Student: How does a small helical binder grip a site rich in exposed aromatic rings, with polar and charged groups scattered among them? The target is an antitoxin SocA-like Panacea domain-containing protein from Fusobacterium, and the binder is a 70-residue minibinder.

Target: MSNLDKICSLIFYKDNNISNLVLQKLLYFIQAYSLVKYGKEAFTEEIEAWMYGPVVPEAYYNVKNNNNFYKNNDYQMLDEKTSGIVEEVVDVFGKINPFVLVDLTHSYSPWKNAWENIGWNAIIDTKDIAEYHRERGNENNGSIF

Starting binder: MSRREAREALRRALERFVASGGTSDAALERLFEAGARLPPEPLVERARRVSDPEKRRRSVEQGAEMLLDQ

Predicted starting complex, target first:
């Protein structure tokens, strides 16, 4: 059982009706937050640059194929640090209009560089995520988003 | 048009576009038109701004699928 499975389980526990598009944006924010705050990935699965922003294809297709896939108790096994990140990200972003979230992620260089310069469904490098959002926090009064 | 009707029109336009192998200009234009009717309507604006024609075709297909998955 991956950390991605536990993270998605917690997201749906907090809001059972989150759409797949919102889910993907939350996963990007969770990863960025973990990289900046703790210097490590919250999950190891790849993030790709899609038309509507960053997507974790494993989670995207699991939900697309079965929208109850993550509606379970796996979140109970998630570590406290990562659980705290997930809860904060869901609380801040989970009810925001999904296309506002898309626009936010489009404005970040990790998505732009992958989408514009690398290729179709290019993997977004986690080093780029960490560097960009760390610098954004330095320039934006501690707010990394 | 209701949101349900707009979604069904988008589904049909996507199915026709895929059935054409992604090569029919008429099917592509109908897909853009259907996407424009589904508020909020970012599909048309975002995909039309992709300058590379092949990437634009793939982008509208991917975007339509993601909208329908909502």
């Amino acid at each position: 059982m991956s950390n991605l499975d536990k993270i998605c389980s917690l997201i749906f526990y907090k809001d059972n009706n989150i759409s797949n598009l919102v889910l993907q944006k939350l996963l990007y924010f969770i990863q960025a937050y973990s990289l900046v705050k703790y210097g490590k990935e919250a999950f190891t699965e790849e993030i790709e640059a899609w038309m509507y922003g960053p997507v974790v294809p494993e989670a995207y297709y699991n939900v697309k194929n079965n929208n109850n896939f993550y509606k379970n108790n796996d979140y109970q096994m998630l570590d406290e640090k990562t659980s705290g990140i997930v809860e904060e990200v869901v609380d801040v972003f989970g009810k925001i209009n999904p296309f506002v979230l898309v626009d936010l992620t489009h404005s970040y260089s990790p998505w732009k560089n992958a989408w514009e310069n690398i290729g179709w469904n290019a993997i977004i490098d986690t080093k780029d995520i960490a560097e960009y959002h760390r610098e954004r926090g330095n320039e934006n009064n501690g707010s990394i988003f | 048009m209701s949101r349900r009707e707009a979604r069904e029109a988008l589904r049909r336009a996507l199915e026709r576009f895929v059935a054409s192998g992604g090569t029919s200009d008429a099917a592509l234009e109908r897909l853009f038109e259907a996407g424009a009717r589904l508020p909020p309507e970012p599909l048309v604006e975002r995909a039309r701004r992709v300058s590379d024609p092949e990437k634009r075709r793939r982008s509208v297909e991917q975007g339509a699928e993601m909208l329908l998955d909502q």

Tutor: It has to cover the rings without stranding polar groups away from water. All structures and binding effects here are model predictions, so experiments might show something different.

Student: Binder Arg3 has no regular target contact, while Leu67 rests on the target's Tyr52 and Phe99. Are R3E and L67I predicted to be good or bad for binding?

Tutor: Very bad, with no reliable binding pose. A charge reversal and a change in branching arrive together, so neither can be singled out.

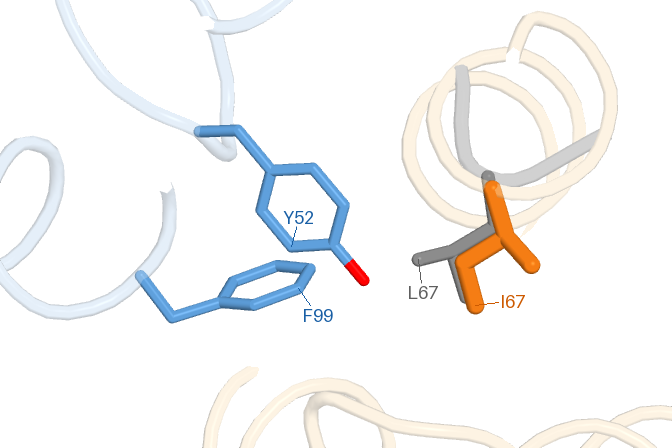
L67I superposed on the parent pose near target Tyr52 and Phe99, with the old side chain gray, the new one orange and target residues blue. Dashes in these pictures mark polar contacts in a single prediction; the description keeps to bonds found in a majority of the models.

Student: Next are R58Q, Q62W and L67K. Binder Arg58 lies against target Trp120. Gln62 meets target Trp50 and Trp120 and hydrogen-bonds to Asn121 and the Met51 backbone. My colleague expects weaker binding than the parent sequence. Is that so?

Tutor: Yes, the prediction is far worse, and placement is uncertain. Tryptophan probably cannot reproduce glutamine's hydrogen bonds, and lysine brings charge to an aromatic patch.

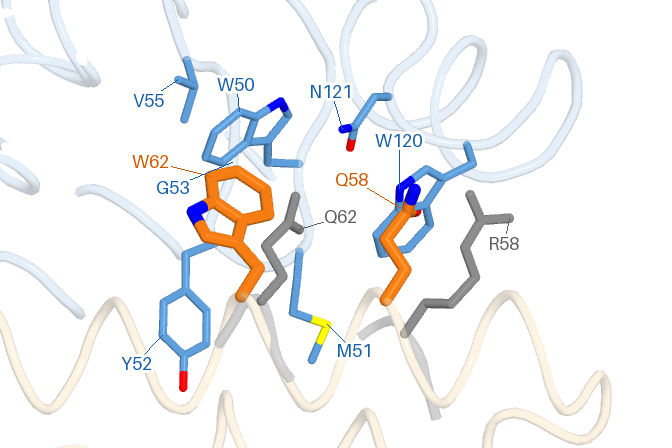
Q62W and R58Q superposed on the parent pose near target Trp50, Met51, Trp120 and Asn121.

Student: Binder Arg46 contacts target Tyr52 and forms a salt bridge with Asp103; Ser59 meets target Met51 and Trp120. Would R46K with S59A be worth keeping?

Tutor: No, predicted binding declines sharply. Both changes look conservative, and without a dependable pose the cause stays open.

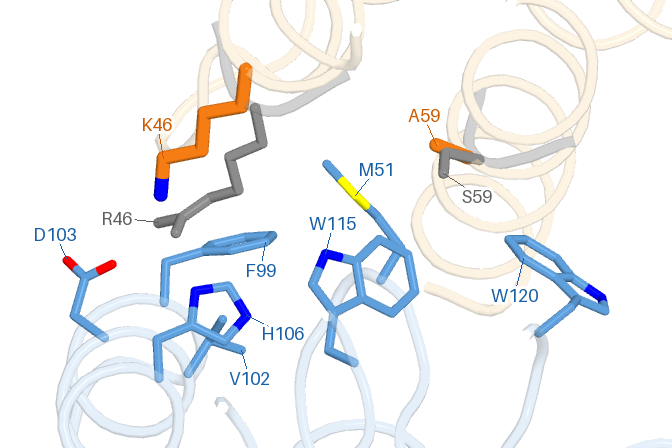
R46K and S59A superposed on the parent pose near target Met51, Asp103 and Trp120.

Student: Binder Met66 lies against target Trp50, Tyr52 and Tyr60, with Leu67 beside it. Should we expect M66Y and L67W to improve the binder?

Tutor: No, expect a steep decline. No convincing complex forms, perhaps because bulky rings fit poorly where more pliable chains sit.

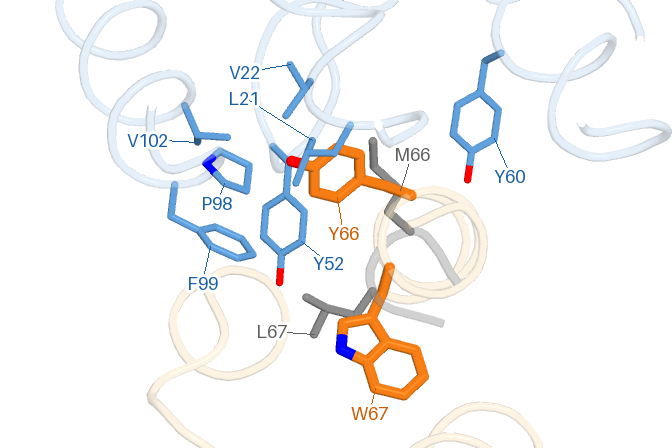
M66Y and L67W superposed on the parent pose near target Tyr52, Tyr60 and Phe99.

Student: Binder Gly63 grazes target Tyr52, and Asp69 hydrogen-bonds to target Tyr60 and pairs with Lys64. What happens with G63S and D69F?

Tutor: Predicted binding gets much weaker, and the pose is unresolved. Phenylalanine can make neither polar interaction, and serine may crowd the tyrosine.

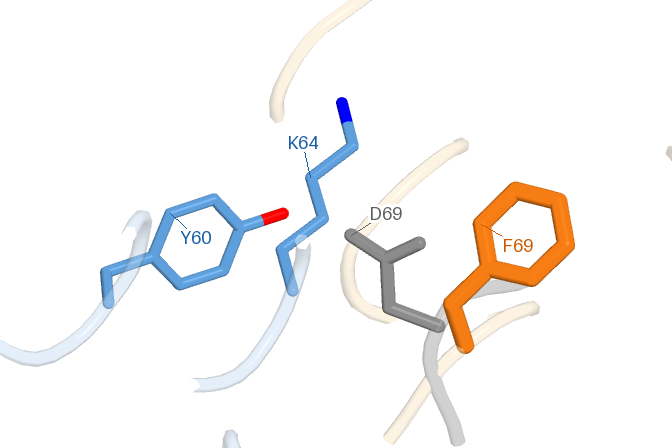
D69F near target Tyr60 and Lys64.

Student: Binder Pro40 sits on target Phe99, and Gln62 has its hydrogen bonds. Good or bad: P40R with Q62M?

Tutor: Very bad in the model, which cannot place the binder reliably. Methionine lacks the amide, and losing proline may loosen the loop.

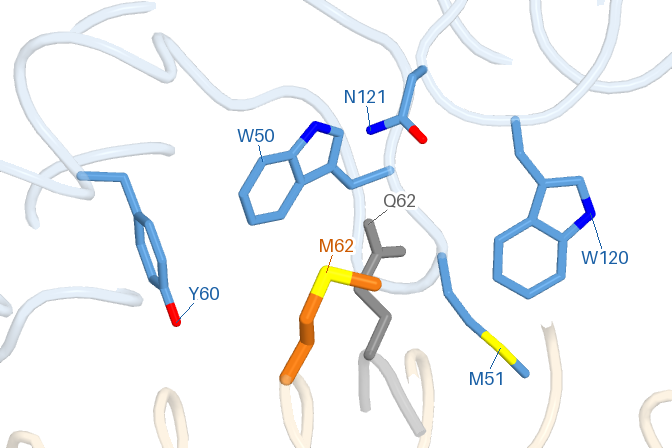
Q62M near target Trp50, Met51, Trp120 and Asn121.

Student: Binder Thr23 has no stable contact, Leu43 skims target Tyr52, and Arg58 covers target Trp120. Does T23K, L43I and R58Q bind more poorly, as my colleague thinks?

Tutor: Yes, far more poorly by prediction, with no trustworthy pose. Glutamine may cover the tryptophan less well than arginine's long, flat-tipped side chain.

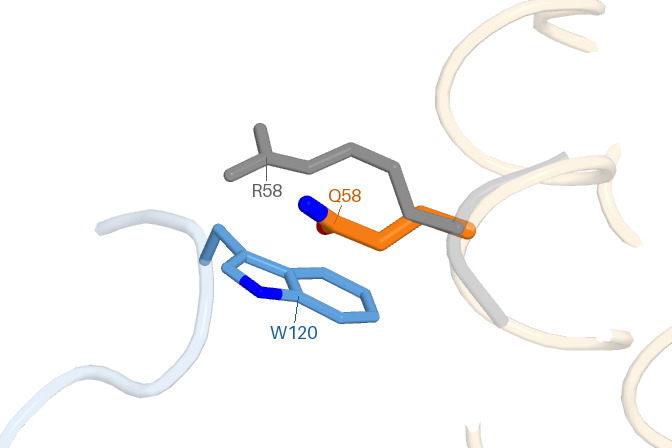
R58Q superposed on the parent pose near target Trp120.

Student: Binder Glu65 brushes target Tyr60, while Gln70 hydrogen-bonds to target Ser19 and contacts Leu21. Would E65V with Q70F be worth adopting?

Tutor: No, computed binding drops heavily and the pose is doubtful. Losing the terminal hydrogen bond is one possible cause.

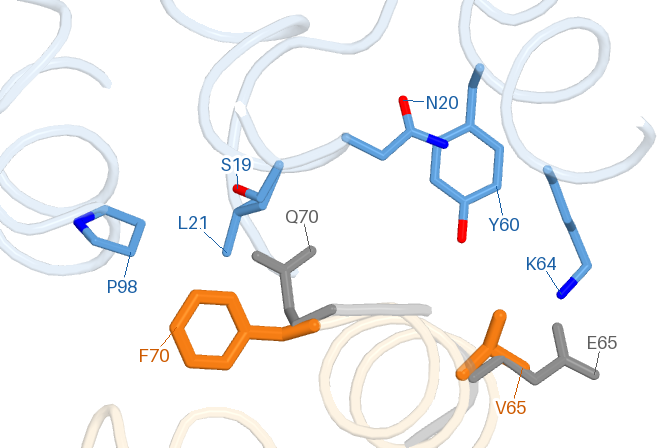
Q70F and E65V superposed on the parent pose near target Ser19, Leu21 and Tyr60.

Student: Binder Pro42 has no lasting contact. Should P42R help when paired with R58Q, at the contact with target Trp120?

Tutor: No, expect a large decline, again without a settled pose. R58Q recurs in poor mutants, though never alone.

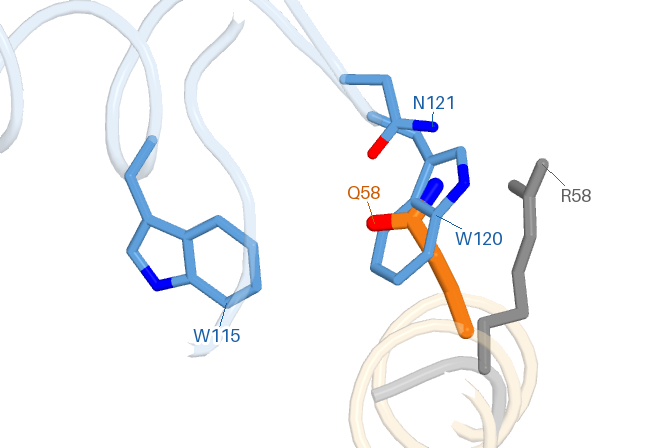
R58Q superposed on the parent pose near target Trp115, Trp120 and Asn121.

Student: What happens with P40R, A47I and R58Y? These change the contacts with target Phe99 and Trp120, plus binder Ala47, which has no consistent partner.

Tutor: Modelled binding weakens greatly, and placement is unreliable. A ring at binder position 58 is evidently not enough in this combination.

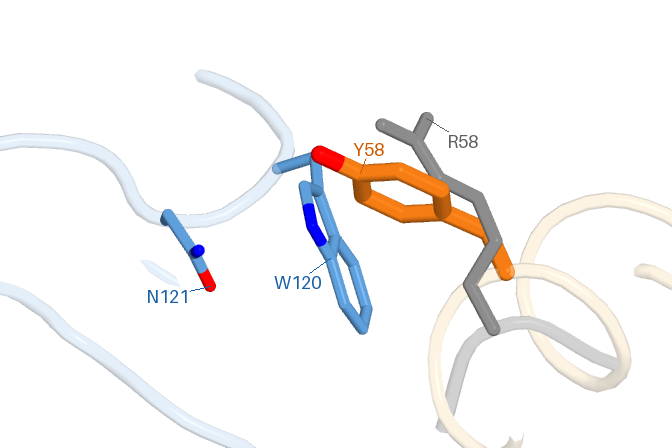
R58Y superposed on the parent pose near target Trp120 and Asn121.

Student: Binder Leu43 and Gly63 only graze target Tyr52, and Pro42 has no regular partner. Good or bad: P42W, L43F and G63W?

Tutor: Very bad, the model says, offering no credible pose. A light contact need not mean spare room, and these rings may simply be too large.

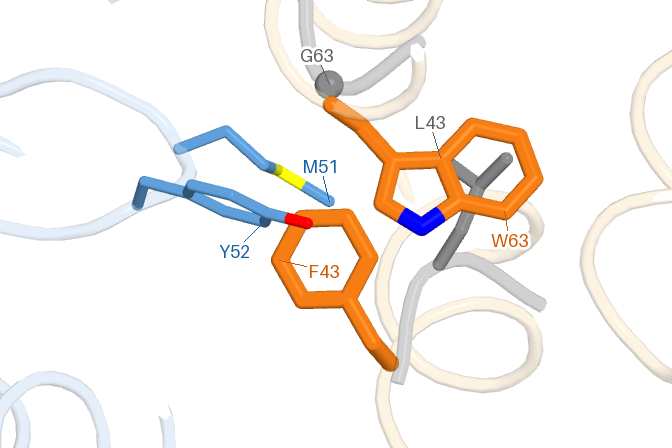
G63W and L43F near target Met51 and Tyr52.

Student: S59Q, Q62M and L67Y alter binder residues facing the target's Met51, Trp120 and Tyr52, among others. Is my colleague right to expect poorer binding?

Tutor: Yes, much poorer in the prediction, with no clear pose. Added bulk and the lost Gln62 amide on the binder could both contribute.

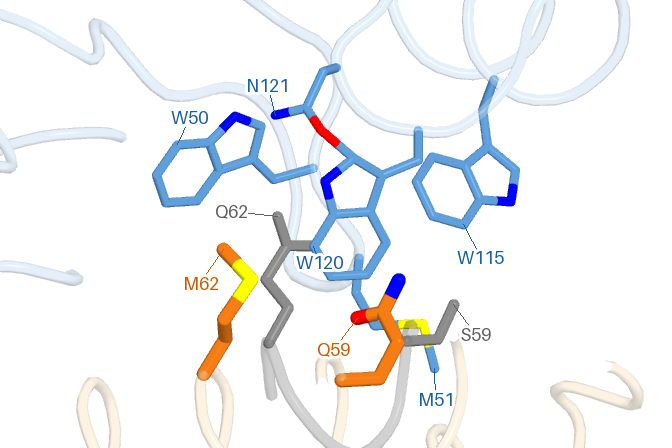
Q62M and S59Q near target Trp50, Met51, Trp120 and Asn121.

Student: Binder Pro39 has no steady partner, and Arg46 contacts target Tyr52 and Asp103. Would P39V with R46K be worth keeping?

Tutor: Yes, predicted binding improves, and this becomes the parent sequence. Val39 packs against target Tyr52 and Phe99, while Lys46 gives up the salt bridge and meets target His106. Binder Leu43 gains target Phe99 and Val102, and Ala47 gains Met51. Binder Ser59 loses target Trp120, and Gln62 its bond to the Met51 backbone. Better nonpolar coverage probably outweighs those losses. R46K also appeared in a poor mutant, so its partner mutation matters.

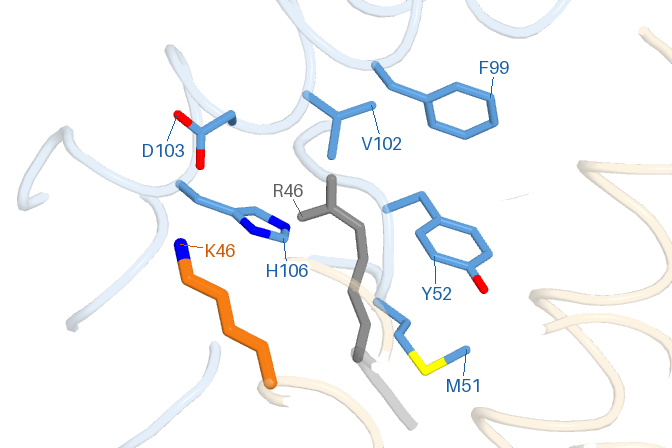
R46K near target Tyr52, Asp103 and His106.

Student: Binder Leu43 now sits on target Phe99 and Val102, and Ala27 has no stable contact. Should we expect A27D and L43I to improve things?

Tutor: Yes, improvement is expected, and both carry forward. Ile43 keeps those partners and adds target Tyr52 and His106, while Asp27 stays unengaged. Binder Lys46 reaches target Trp111, although Ser59 loses Met51 and Met66 loses Val55. Isoleucine's branching seems to suit this patch, but it is not tested alone, and it fared badly with other companions in the starting binder.

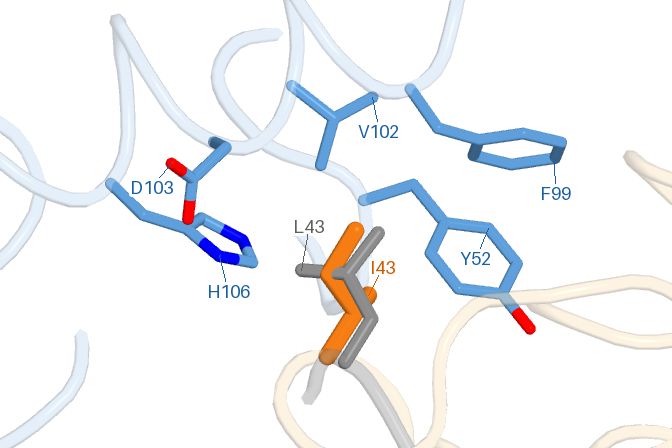
L43I near target Tyr52, Phe99, Val102 and His106.

Student: Binder Lys55 lies against target Trp115 and hydrogen-bonds to its backbone, and Asp69 still holds target Tyr60 and Lys64. What happens with K55S and D69Y?

Tutor: Predicted binding gets weaker, so the parent sequence stays. Ser55 shifts to target Gly119 and Trp120, bonding to the latter's backbone, and Tyr69 finds no steady partner. Binder Phe32 gains target Met51, Ile43 gains Asp103, and Lys46 forms a salt bridge with Asp103. These apparently cannot repay the lost anchors.

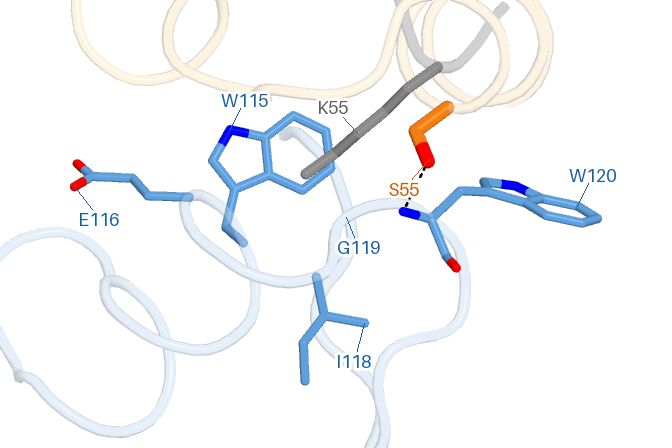
K55S near target Trp115, Gly119 and Trp120.

Student: Binder Gly35 has no regular contact, Glu65 brushes target Tyr60, and Leu67 rests on target Tyr52 and Phe99. Good or bad: G35I, E65I and L67I?

Tutor: Good, by prediction, and all are kept. Ile67 retains leucine's partners, Ile35 skims target Met51 and Tyr52, and Ile65 skims Tyr60 and Lys64. Binder Lys46 and Gly63 gain backbone hydrogen bonds with target Trp115 and Tyr52 respectively, and Ile43 meets Asp103, while Gln70 loses Leu21. The binder may seat better overall, but no single mutation earns the credit. L67I's earlier poor showing therefore probably reflects its context.

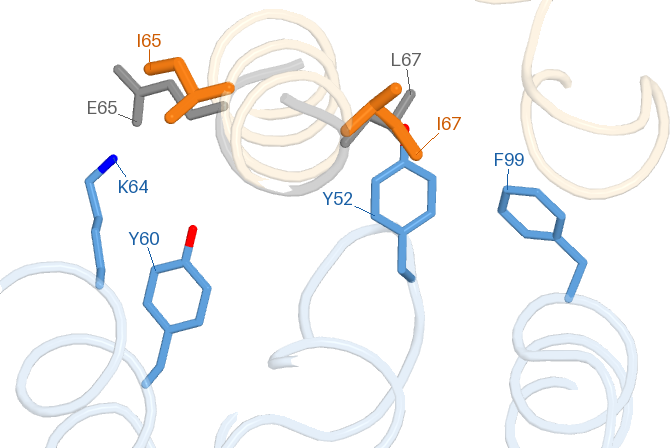
L67I and E65I near target Tyr52, Tyr60, Lys64 and Phe99.

Student: Which design comes out best?

Tutor: That last mutant, combining A27D, G35I, P39V, L43I, R46K, E65I and L67I. It is predicted to bind far better than the starting binder, with a confidently modelled interface.

Final binder: MSRREAREALRRALERFVASGGTSDADLERLFEAIARLVPEPIVEKARRVSDPEKRRRSVEQGAIMILDQ

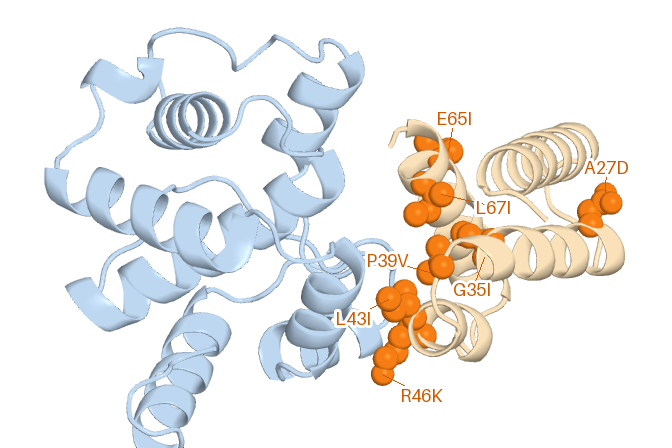
The whole final complex, with the target pale blue, the binder pale orange and side chains that differ from the start as orange spheres.

Student: So what does this target want?

Tutor: The predictions favor medium-sized nonpolar side chains around the target's Tyr52 and Phe99, supplied by binder Val39, Pro40, Ile43 and Ile67, with flexible Met66 against target Trp50, Tyr52 and Tyr60. They favor long polar chains along the target's tryptophans: binder Lys46 at Trp111, Lys55 at Trp115, Arg58 at Trp120, and Gln62 at Trp50 and Trp120. Binder Gly63 stays small beside target Tyr52, while Asp69 and Gln70 provide polar partners for target Tyr60, Lys64 and Ser19.

They disfavor answering rings with rings, since every mutant that introduces an aromatic residue does worse, as does every one replacing binder Arg58, Gln62 or Asp69. Mutations always come in groups here, so these preferences are inferences, and even a conservative swap needs judging alongside its companions.